# A nanobody against an MmyB-like ligand-binding domain

The target is an MmyB-like transcription regulator ligand binding domain-containing protein: MSDDERAYAFALSGYGVPLESPDESVTDGLRQLVEAMQPIPAYVRNTRFDILAWNPAIAELFVDYSQLAPHERNTLRLMFLYPPYRTLILNWEEMTRGLLAGFRAAMAQAPDKAPFLALVEDIAAHSEEFRQS

The starting binder is a nanobody (VHH): QVQLQESGGGLVQAGGSLRLSCAASGSDSSFNFMGWYRQAPGKQREFVAISANKRRKYAGSVKGRFTISRDNAKNTVYLQMNSLEPEDTAVYYCNVYRGFTEYWGQGTQVTVSA

Here is the predicted structure of the unmutated complex.
Amino acid sequence: MSDDERAYAFALSGYGVPLESPDESVTDGLRQLVEAMQPIPAYVRNTRFDILAWNPAIAELFVDYSQLAPHERNTLRLMFLYPPYRTLILNWEEMTRGLLAGFRAAMAQAPDKAPFLALVEDIAAHSEEFRQS
Amino acid sequence: QVQLQESGGGLVQAGGSLRLSCAASGSDSSFNFMGWYRQAPGKQREFVAISANKRRKYAGSVKGRFTISRDNAKNTVYLQMNSLEPEDTAVYYCNVYRGFTEYWGQGTQVTVSA
């Protein structure tokens, strides 16, 4: 695995700052932290894997999330419904297994499962691969 | 509203070089991904190269011979094709993404003679 491929895989799984629930909003302090981490790629995500804030370094390394609608800024949607991700991500199957395991664990612990189930239903409507996983 | 215009195809002898260009117009925004696919007669369309801002990826069959680059100010992506082989003969298609919306060019023919 090249250094670039390793950095790309790490950015998907390692640079995310998790919020505790899908209803939680990003504070100004957390936005400032992510910006200050430059040149290190960084982003903020919640337990549903919505991408809520990011710095220019992750956009240069990976994808400019500002070109996506807010509901499209979700790691599971991108993995299953965004063909360039499948083309670029070397270990896509391993990463999706890890993401799905984390998603299931977060949903199991959530007091309100409706936001998680809505995402599952939407991705399943558009991806045969997701329905089988 | 996005329109893609490919150019630079043609006939070349094996070992030769060509440079393809694809200019994207009809949008005031940049593209997350710009790339190239190709389709030889009787075959499925196959991936050649993609540019994601600073990251590049190539199909194994072209790695080391082809180079993708972009000029974001012109919304233009290029494919420099060196050491061309008859197996590279195909229609080459430009492919770009703005958000989740995918756009394809009309294609440009590349023919490599033995």

Residues are numbered sequentially along each chain, not by an antibody scheme. At the start, the binder's CDR1 meets target Val63, Asp64 and Gln67, while CDR2 spans target Glu60, Thr87 and Leu88. CDR3 lies against a mostly helical, largely hydrophobic surface that includes target Leu68, Leu78 and Leu81 through Pro84.

All structures and binding effects here are computed estimates, untested by experiment. Each candidate carries one or more swaps and is compared with the incumbent, the best design so far.

## The CDR3 tip and the CDR2 flank

Binder Gly99 makes a backbone hydrogen bond to target Tyr82. What happens to affinity when G99T is introduced?

Predicted affinity falls sharply, and no reliable binding pose emerges. Threonine's branched side chain may crowd a spot where the backbone comes close to the target.

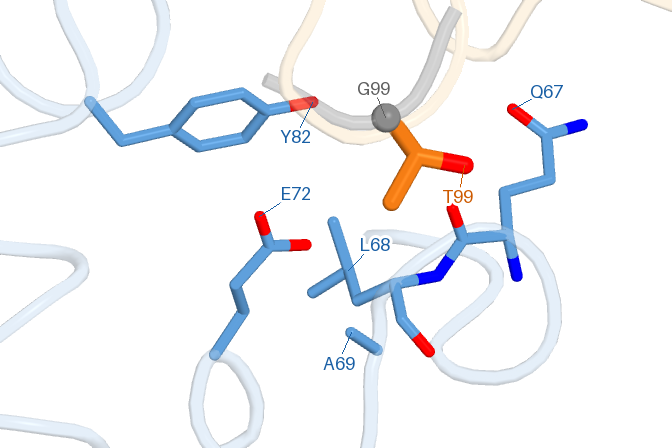
G99T laid onto the earlier pose, with the old residue gray, the new side chain orange and target Gln67, Leu68, Glu72 and Tyr82 blue. Throughout, dashed lines are the polar contacts of just the one model drawn; only those that persist from model to model count as bonds in the text.

Does G99Y, at the same glycine beside target Tyr82, raise, lower or preserve binding?

It lowers predicted binding greatly, again without a convincing complex. Two quite different side chains give the same result, suggesting that the loop needs glycine's small size or backbone freedom.

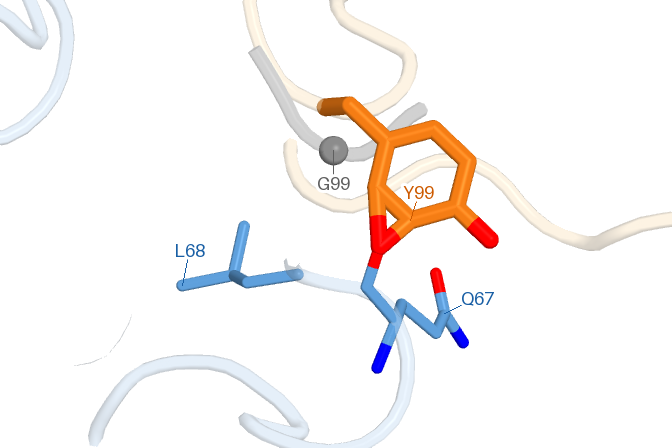
G99Y with target Gln67 and Leu68.

Next door, binder Phe100 rests against target Leu68, Glu72, Leu78, Leu81 and Tyr82. How does F100H affect affinity?

There is no discernible effect on predicted affinity, and the incumbent stays. Histidine loses target Leu78 and Leu81, while binder Asn53 gains a hydrogen bond to the target's Glu60 backbone. A smaller aromatic ring seems an adequate substitute.

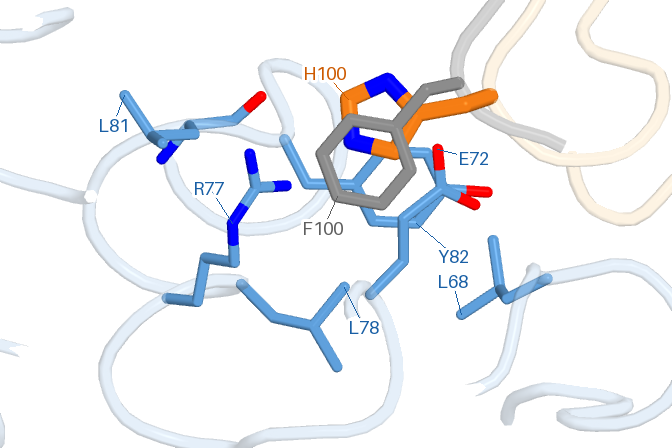
F100H with target Leu68, Glu72, Leu78, Leu81 and Tyr82.

In CDR2, binder Lys57 touches target Thr87 and Leu88 and hydrogen-bonds to the Thr87 backbone. Is K57R expected to improve, impair or maintain binding?

It is predicted to improve binding, and this candidate becomes the incumbent. Arginine keeps those contacts and also reaches target Leu90. Its longer, flat-ended side chain probably covers more of the surface while retaining the charge.

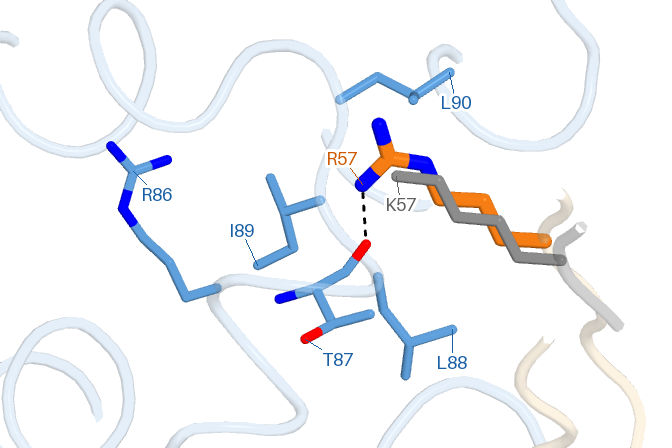
K57R with target Thr87, Leu88 and Leu90.

The backbone of binder Gly99 now bonds to both Gln67 and Tyr82 of the target. What does G99S do to affinity?

Computed affinity falls. Serine bonds to target Glu72 and keeps the Tyr82 bond but loses Gln67. Bonds from binder Ser30, Asn32 and Lys54 also disappear, although others form in CDR2. Even a small side chain appears to shift how the nanobody sits.

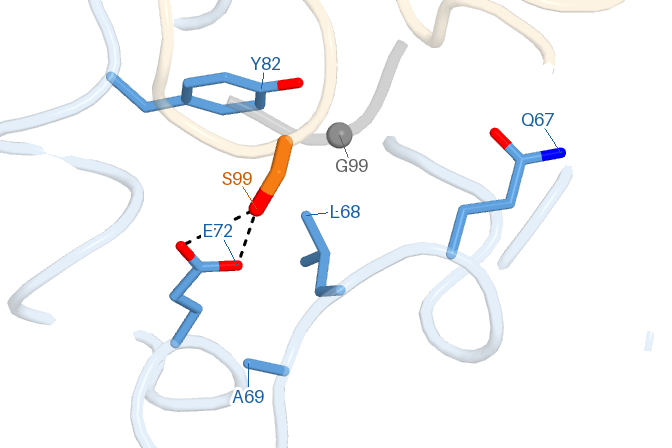
G99S with target Gln67, Glu72 and Tyr82.

Binder Phe31 grazes target Gln67, Arg56 grazes target Asp4, and Tyr97 lies against target Pro83 and Pro84. Do F31Y, R56S and Y97M together raise, lower or preserve binding?

They lower predicted binding severely, leaving no dependable pose. Aromatic rings stack well on proline, so losing Tyr97 is a plausible cause, but the swaps cannot be separated.

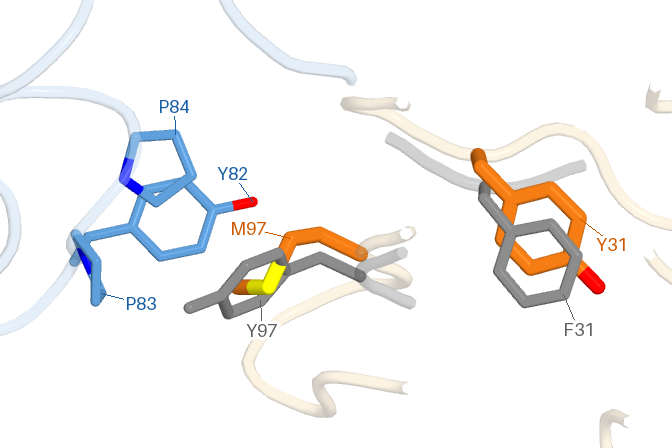
Y97M and F31Y with target Tyr82, Pro83 and Pro84.

Binder Phe100 still fills the pocket formed by target Leu68, Glu72, Leu78, Leu81 and Tyr82. What is the effect of F100L?

Modeled affinity decreases. Leucine loses target Leu78 and Leu81, and binder Phe33 and Lys54 give up contacts too. Histidine lost the same two leucines without penalty, so that alone is no explanation. A flat ring may matter more here than hydrophobicity.

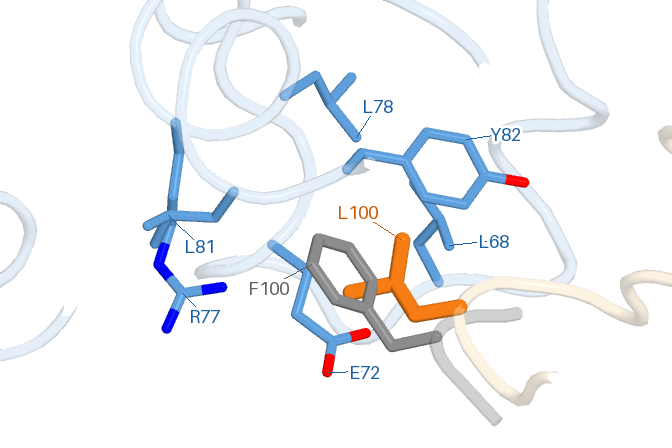
F100L with target Leu68, Glu72, Leu78, Leu81 and Tyr82.

## The proline patch and its neighbors

Binder Asn32 touches target Val63 and bonds to Gln67, Tyr82 and the Asp64 backbone. Binder Ile50 meets target Pro84 and Thr87, and Phe100 occupies its pocket. Are N32S, I50M and F100Y together expected to improve, impair or maintain binding?

They are predicted to improve it, and all three carry forward. Ser32 retains target Val63 and Asp64, and Met50 keeps isoleucine's partners. Tyr100 preserves the ring's packing and adds a hydrogen bond to target Arg77. That bond is an appealing explanation, though no swap can be credited individually.

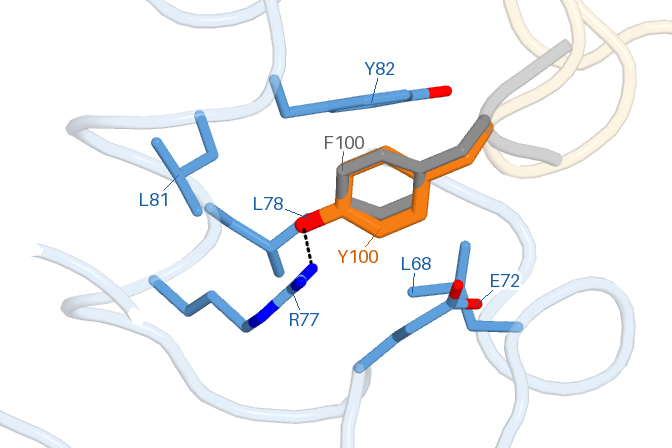
F100Y with target Leu68, Glu72, Arg77, Leu78, Leu81 and Tyr82.

Binder Phe33 contacts target Val63, Tyr82, Pro84, Tyr85 and Leu88. Binder Arg57 touches target Leu88 and Leu90 and bonds to the Thr87 backbone, while Tyr97 covers the two prolines. What happens with F33R, R57Y and Y97I?

Predicted affinity drops steeply, and no trustworthy pose is found. Placing a charge on a hydrophobic patch could be costly, as could removing the arginine or the ring over the prolines.

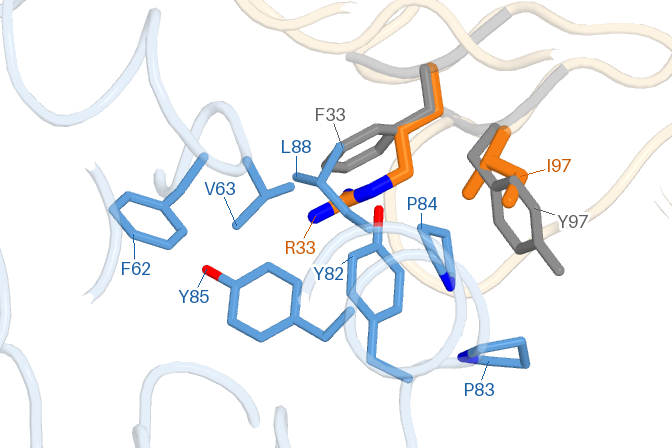
F33R and Y97I laid onto the earlier pose, with target Val63, Tyr82, Pro83, Pro84 and Leu88.

Binder Asp28 has no consistent target contact, Phe33 sits on the patch around target Pro84, and Gly99 bonds to target Gln67 and Tyr82. Do D28S, F33M and G99L raise, lower or preserve binding?

They lower modeled binding greatly, and the complex becomes uncertain. The earlier swaps at Gly99 make leucine the leading suspect, so little can be inferred about the other two.

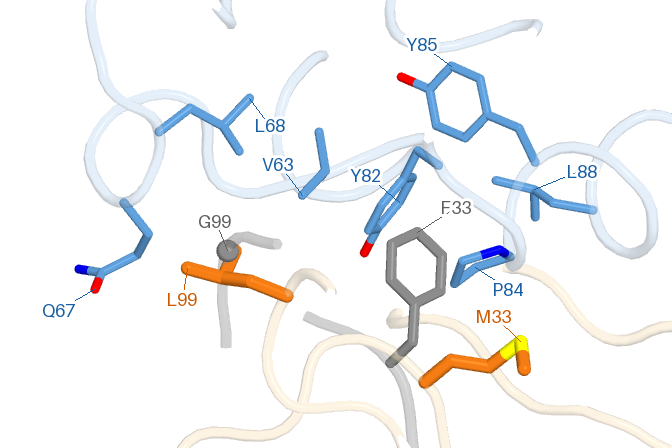
F33M and G99L with target Val63, Gln67, Tyr82, Pro84 and Leu88.

Binder Lys54 forms a salt bridge with target Glu60, Tyr97 covers target Pro83 and Pro84, and Tyr100 fills its pocket and bonds to target Arg77. How do K54N, Y97R and Y100K affect affinity?

Predicted affinity decreases drastically, with no credible pose. The candidate removes a salt bridge and replaces two packed rings with positive charges, one near the target's positive Arg77. Any of these could contribute.

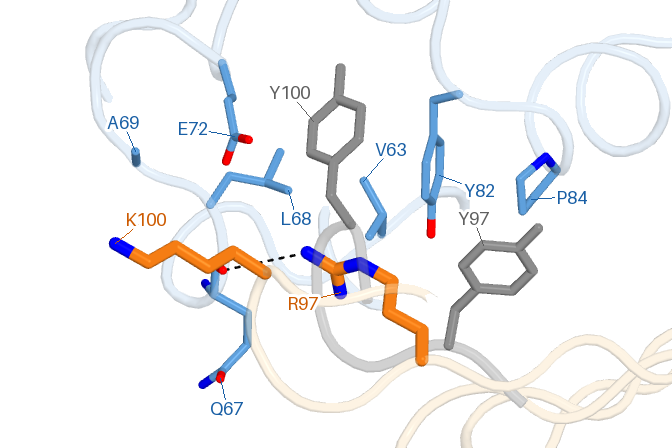
Y100K and Y97R with target Leu68, Glu72, Tyr82 and Pro84.

Binder Phe33 spans target Val63, Tyr82, Pro84, Tyr85 and Leu88, and binder Arg55 also leans on Leu88. Are F33V and R55N expected to improve, impair or maintain binding?

They are predicted to improve it, giving a new incumbent. Val33 touches only target Pro84, while Asn55 packs against target Leu61 and Leu88 and bonds to both backbones. Binder Ser32, Asn53 and Tyr100 gain hydrogen bonds, although Gly99 loses its bond to target Tyr82. The smaller pair may let the loops settle better, but their separate contributions are unknown.

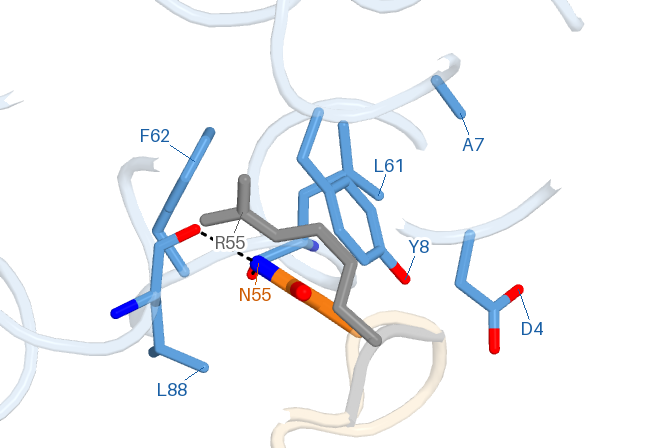
R55N with target Leu61, Phe62 and Leu88.

## Around Glu60, Gln67 and the CDR3 pocket

Binder Asn53 lies against target Glu60, and their backbones share a hydrogen bond. What happens to affinity with N53L?

Predicted affinity holds steady, so the swap is not kept. Leucine preserves both contacts, though binder Arg57 loses a bond to the target's Leu88 backbone. Position 53 probably tolerates the change because its hydrogen bond needs no side chain.

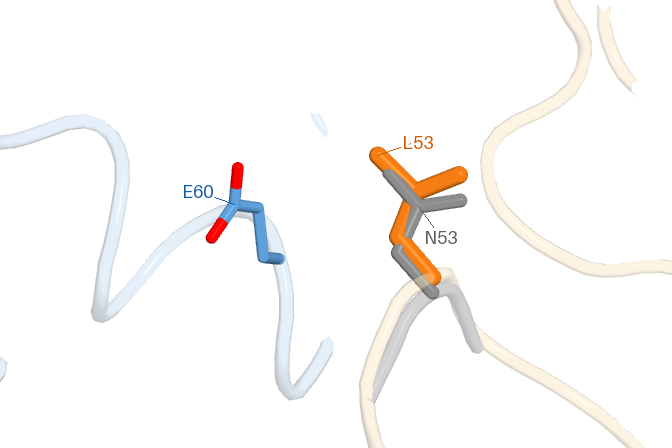
N53L with target Glu60.

Binder Ser30 and Gly99 both bond to target Gln67 through their backbones. Do S30N and G99K raise, lower or preserve binding?

They lower computed binding substantially. Asn30 only brushes target Gln67, and Lys99 lies against Gln67 and Leu68. Both backbone bonds vanish, as does the bond from binder Ser32 to Gln67. This fits the need for glycine at 99, although S30N may share responsibility.

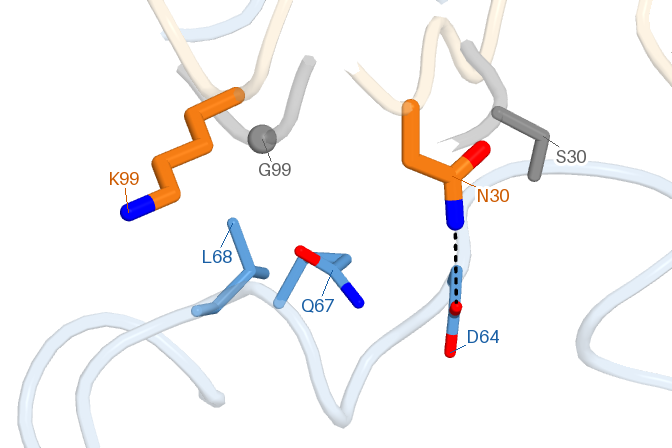
G99K and S30N with target Asp64, Gln67 and Leu68.

Binder Asn55 touches target Leu61 and Leu88 and bonds to their backbones. What is the effect of N55W?

Predicted affinity decreases markedly. Tryptophan keeps target Leu61 and reaches Asp4, Ala7 and Tyr8, but leaves Leu88. Binder Asn53 and Lys54 lose their backbone pairing with target Glu60, although Asn53 finds other bonds. The bulky ring seems to gain its contacts by displacing CDR2.

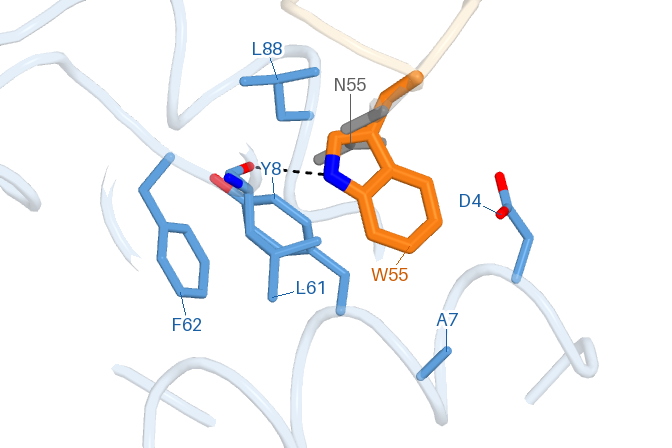
N55W with target Asp4, Ala7, Tyr8, Leu61 and Leu88.

Binder Tyr100 packs among target Leu68, Glu72, Arg77, Leu78, Leu81 and Tyr82, bonding to Arg77 and the Glu72 backbone. Is Y100E expected to improve, impair or maintain binding?

It is predicted to impair binding severely. Glutamate forms a salt bridge with target Arg77 but sits near the negative Glu72 and loses Leu68 and Leu81. Several CDR1 contacts also go. The salt bridge apparently cannot offset the repulsion and the missing ring.

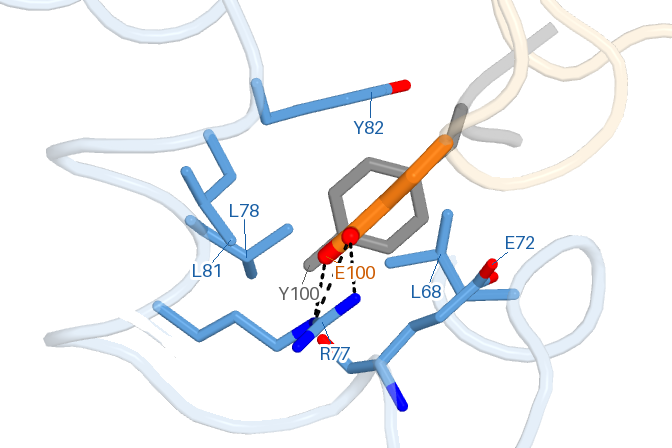
Y100E with target Leu68, Glu72, Arg77, Leu81 and Tyr82.

Binder Asn55 remains bonded to the backbones of target Leu61 and Leu88. What does N55E do to affinity?

Modeled affinity is about unchanged, and the incumbent stays. Glutamate gives up both bonds and rests against target Phe62, as binder Ala52 now does. Asparagine's bonds therefore look dispensable, and tryptophan's penalty more plausibly reflects its bulk.

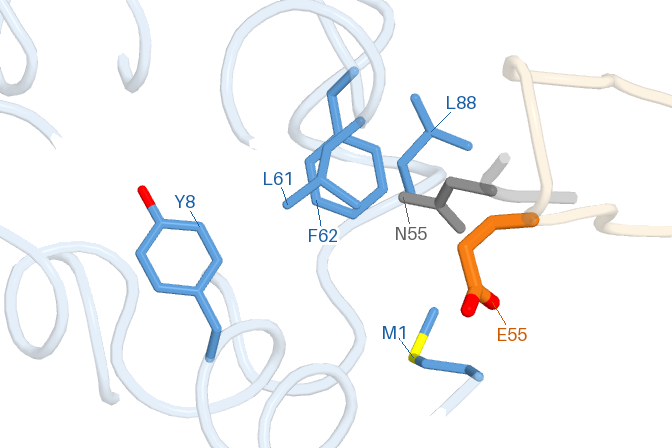
N55E with target Leu61, Phe62 and Leu88.

Binder Ser32 touches target Val63 and bonds to Gln67 and the Asp64 backbone, while binder Met50 covers target Pro84, Thr87 and Leu88. Do S32N and M50I, which restore the starting residues, raise, lower or preserve binding?

They lower predicted binding. Asn32 touches target Val63 and Asp64 but makes neither hydrogen bond, and Ile50 loses target Thr87. Since Tyr100 is unchanged, at least one of Ser32 and Met50 appears to help in this setting.

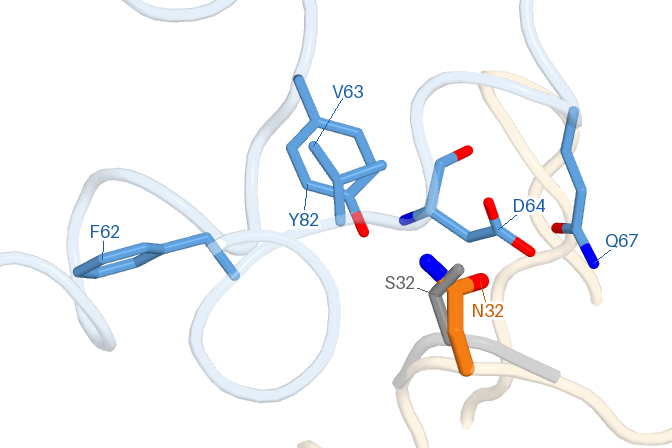
S32N with target Val63, Asp64 and Gln67.

## The whole interface

The best design carries N32S, F33V, I50M, R55N, K57R and F100Y. It is predicted to bind far better than the start, with a confidently modeled interface.

Its sequence is: QVQLQESGGGLVQAGGSLRLSCAASGSDSSFSVMGWYRQAPGKQREFVAMSANKNRRYAGSVKGRFTISRDNAKNTVYLQMNSLEPEDTAVYYCNVYRGYTEYWGQGTQVTVSA

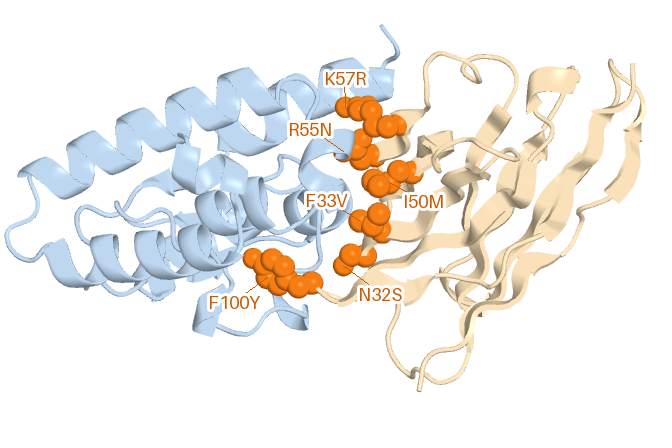
The final complex, with the target pale blue, the binder pale orange and the side chains that differ from the start shown as orange spheres.

In CDR3, the predictions favor glycine at binder position 99, its backbone bonded to target Gln67, and an aromatic ring at 100. Tyrosine there fills the pocket lined by target Leu68, Leu78, Leu81 and Tyr82 while reaching Arg77. Tyr97 over target Pro83 and Pro84 also looks worth keeping, though it is only ever replaced alongside other residues.

In CDR1, they favor small residues, with Ser30 and Ser32 bonding to target Gln67 and Val33 against Pro84. In CDR2, they favor Met50 and Arg57 around target Thr87 and Leu88, with the Lys54 salt bridge to target Glu60 retained. Of these, only Arg57 is supported by a single swap. Position 53 accepts asparagine or leucine, and 55 accepts asparagine or glutamate.

The predictions argue against adding a side chain at binder position 99, placing leucine or a negative charge at 100, or putting a bulky ring at 55. On this target, a new contact seems of little value if it disturbs the backbone hydrogen bonds that seat the loops.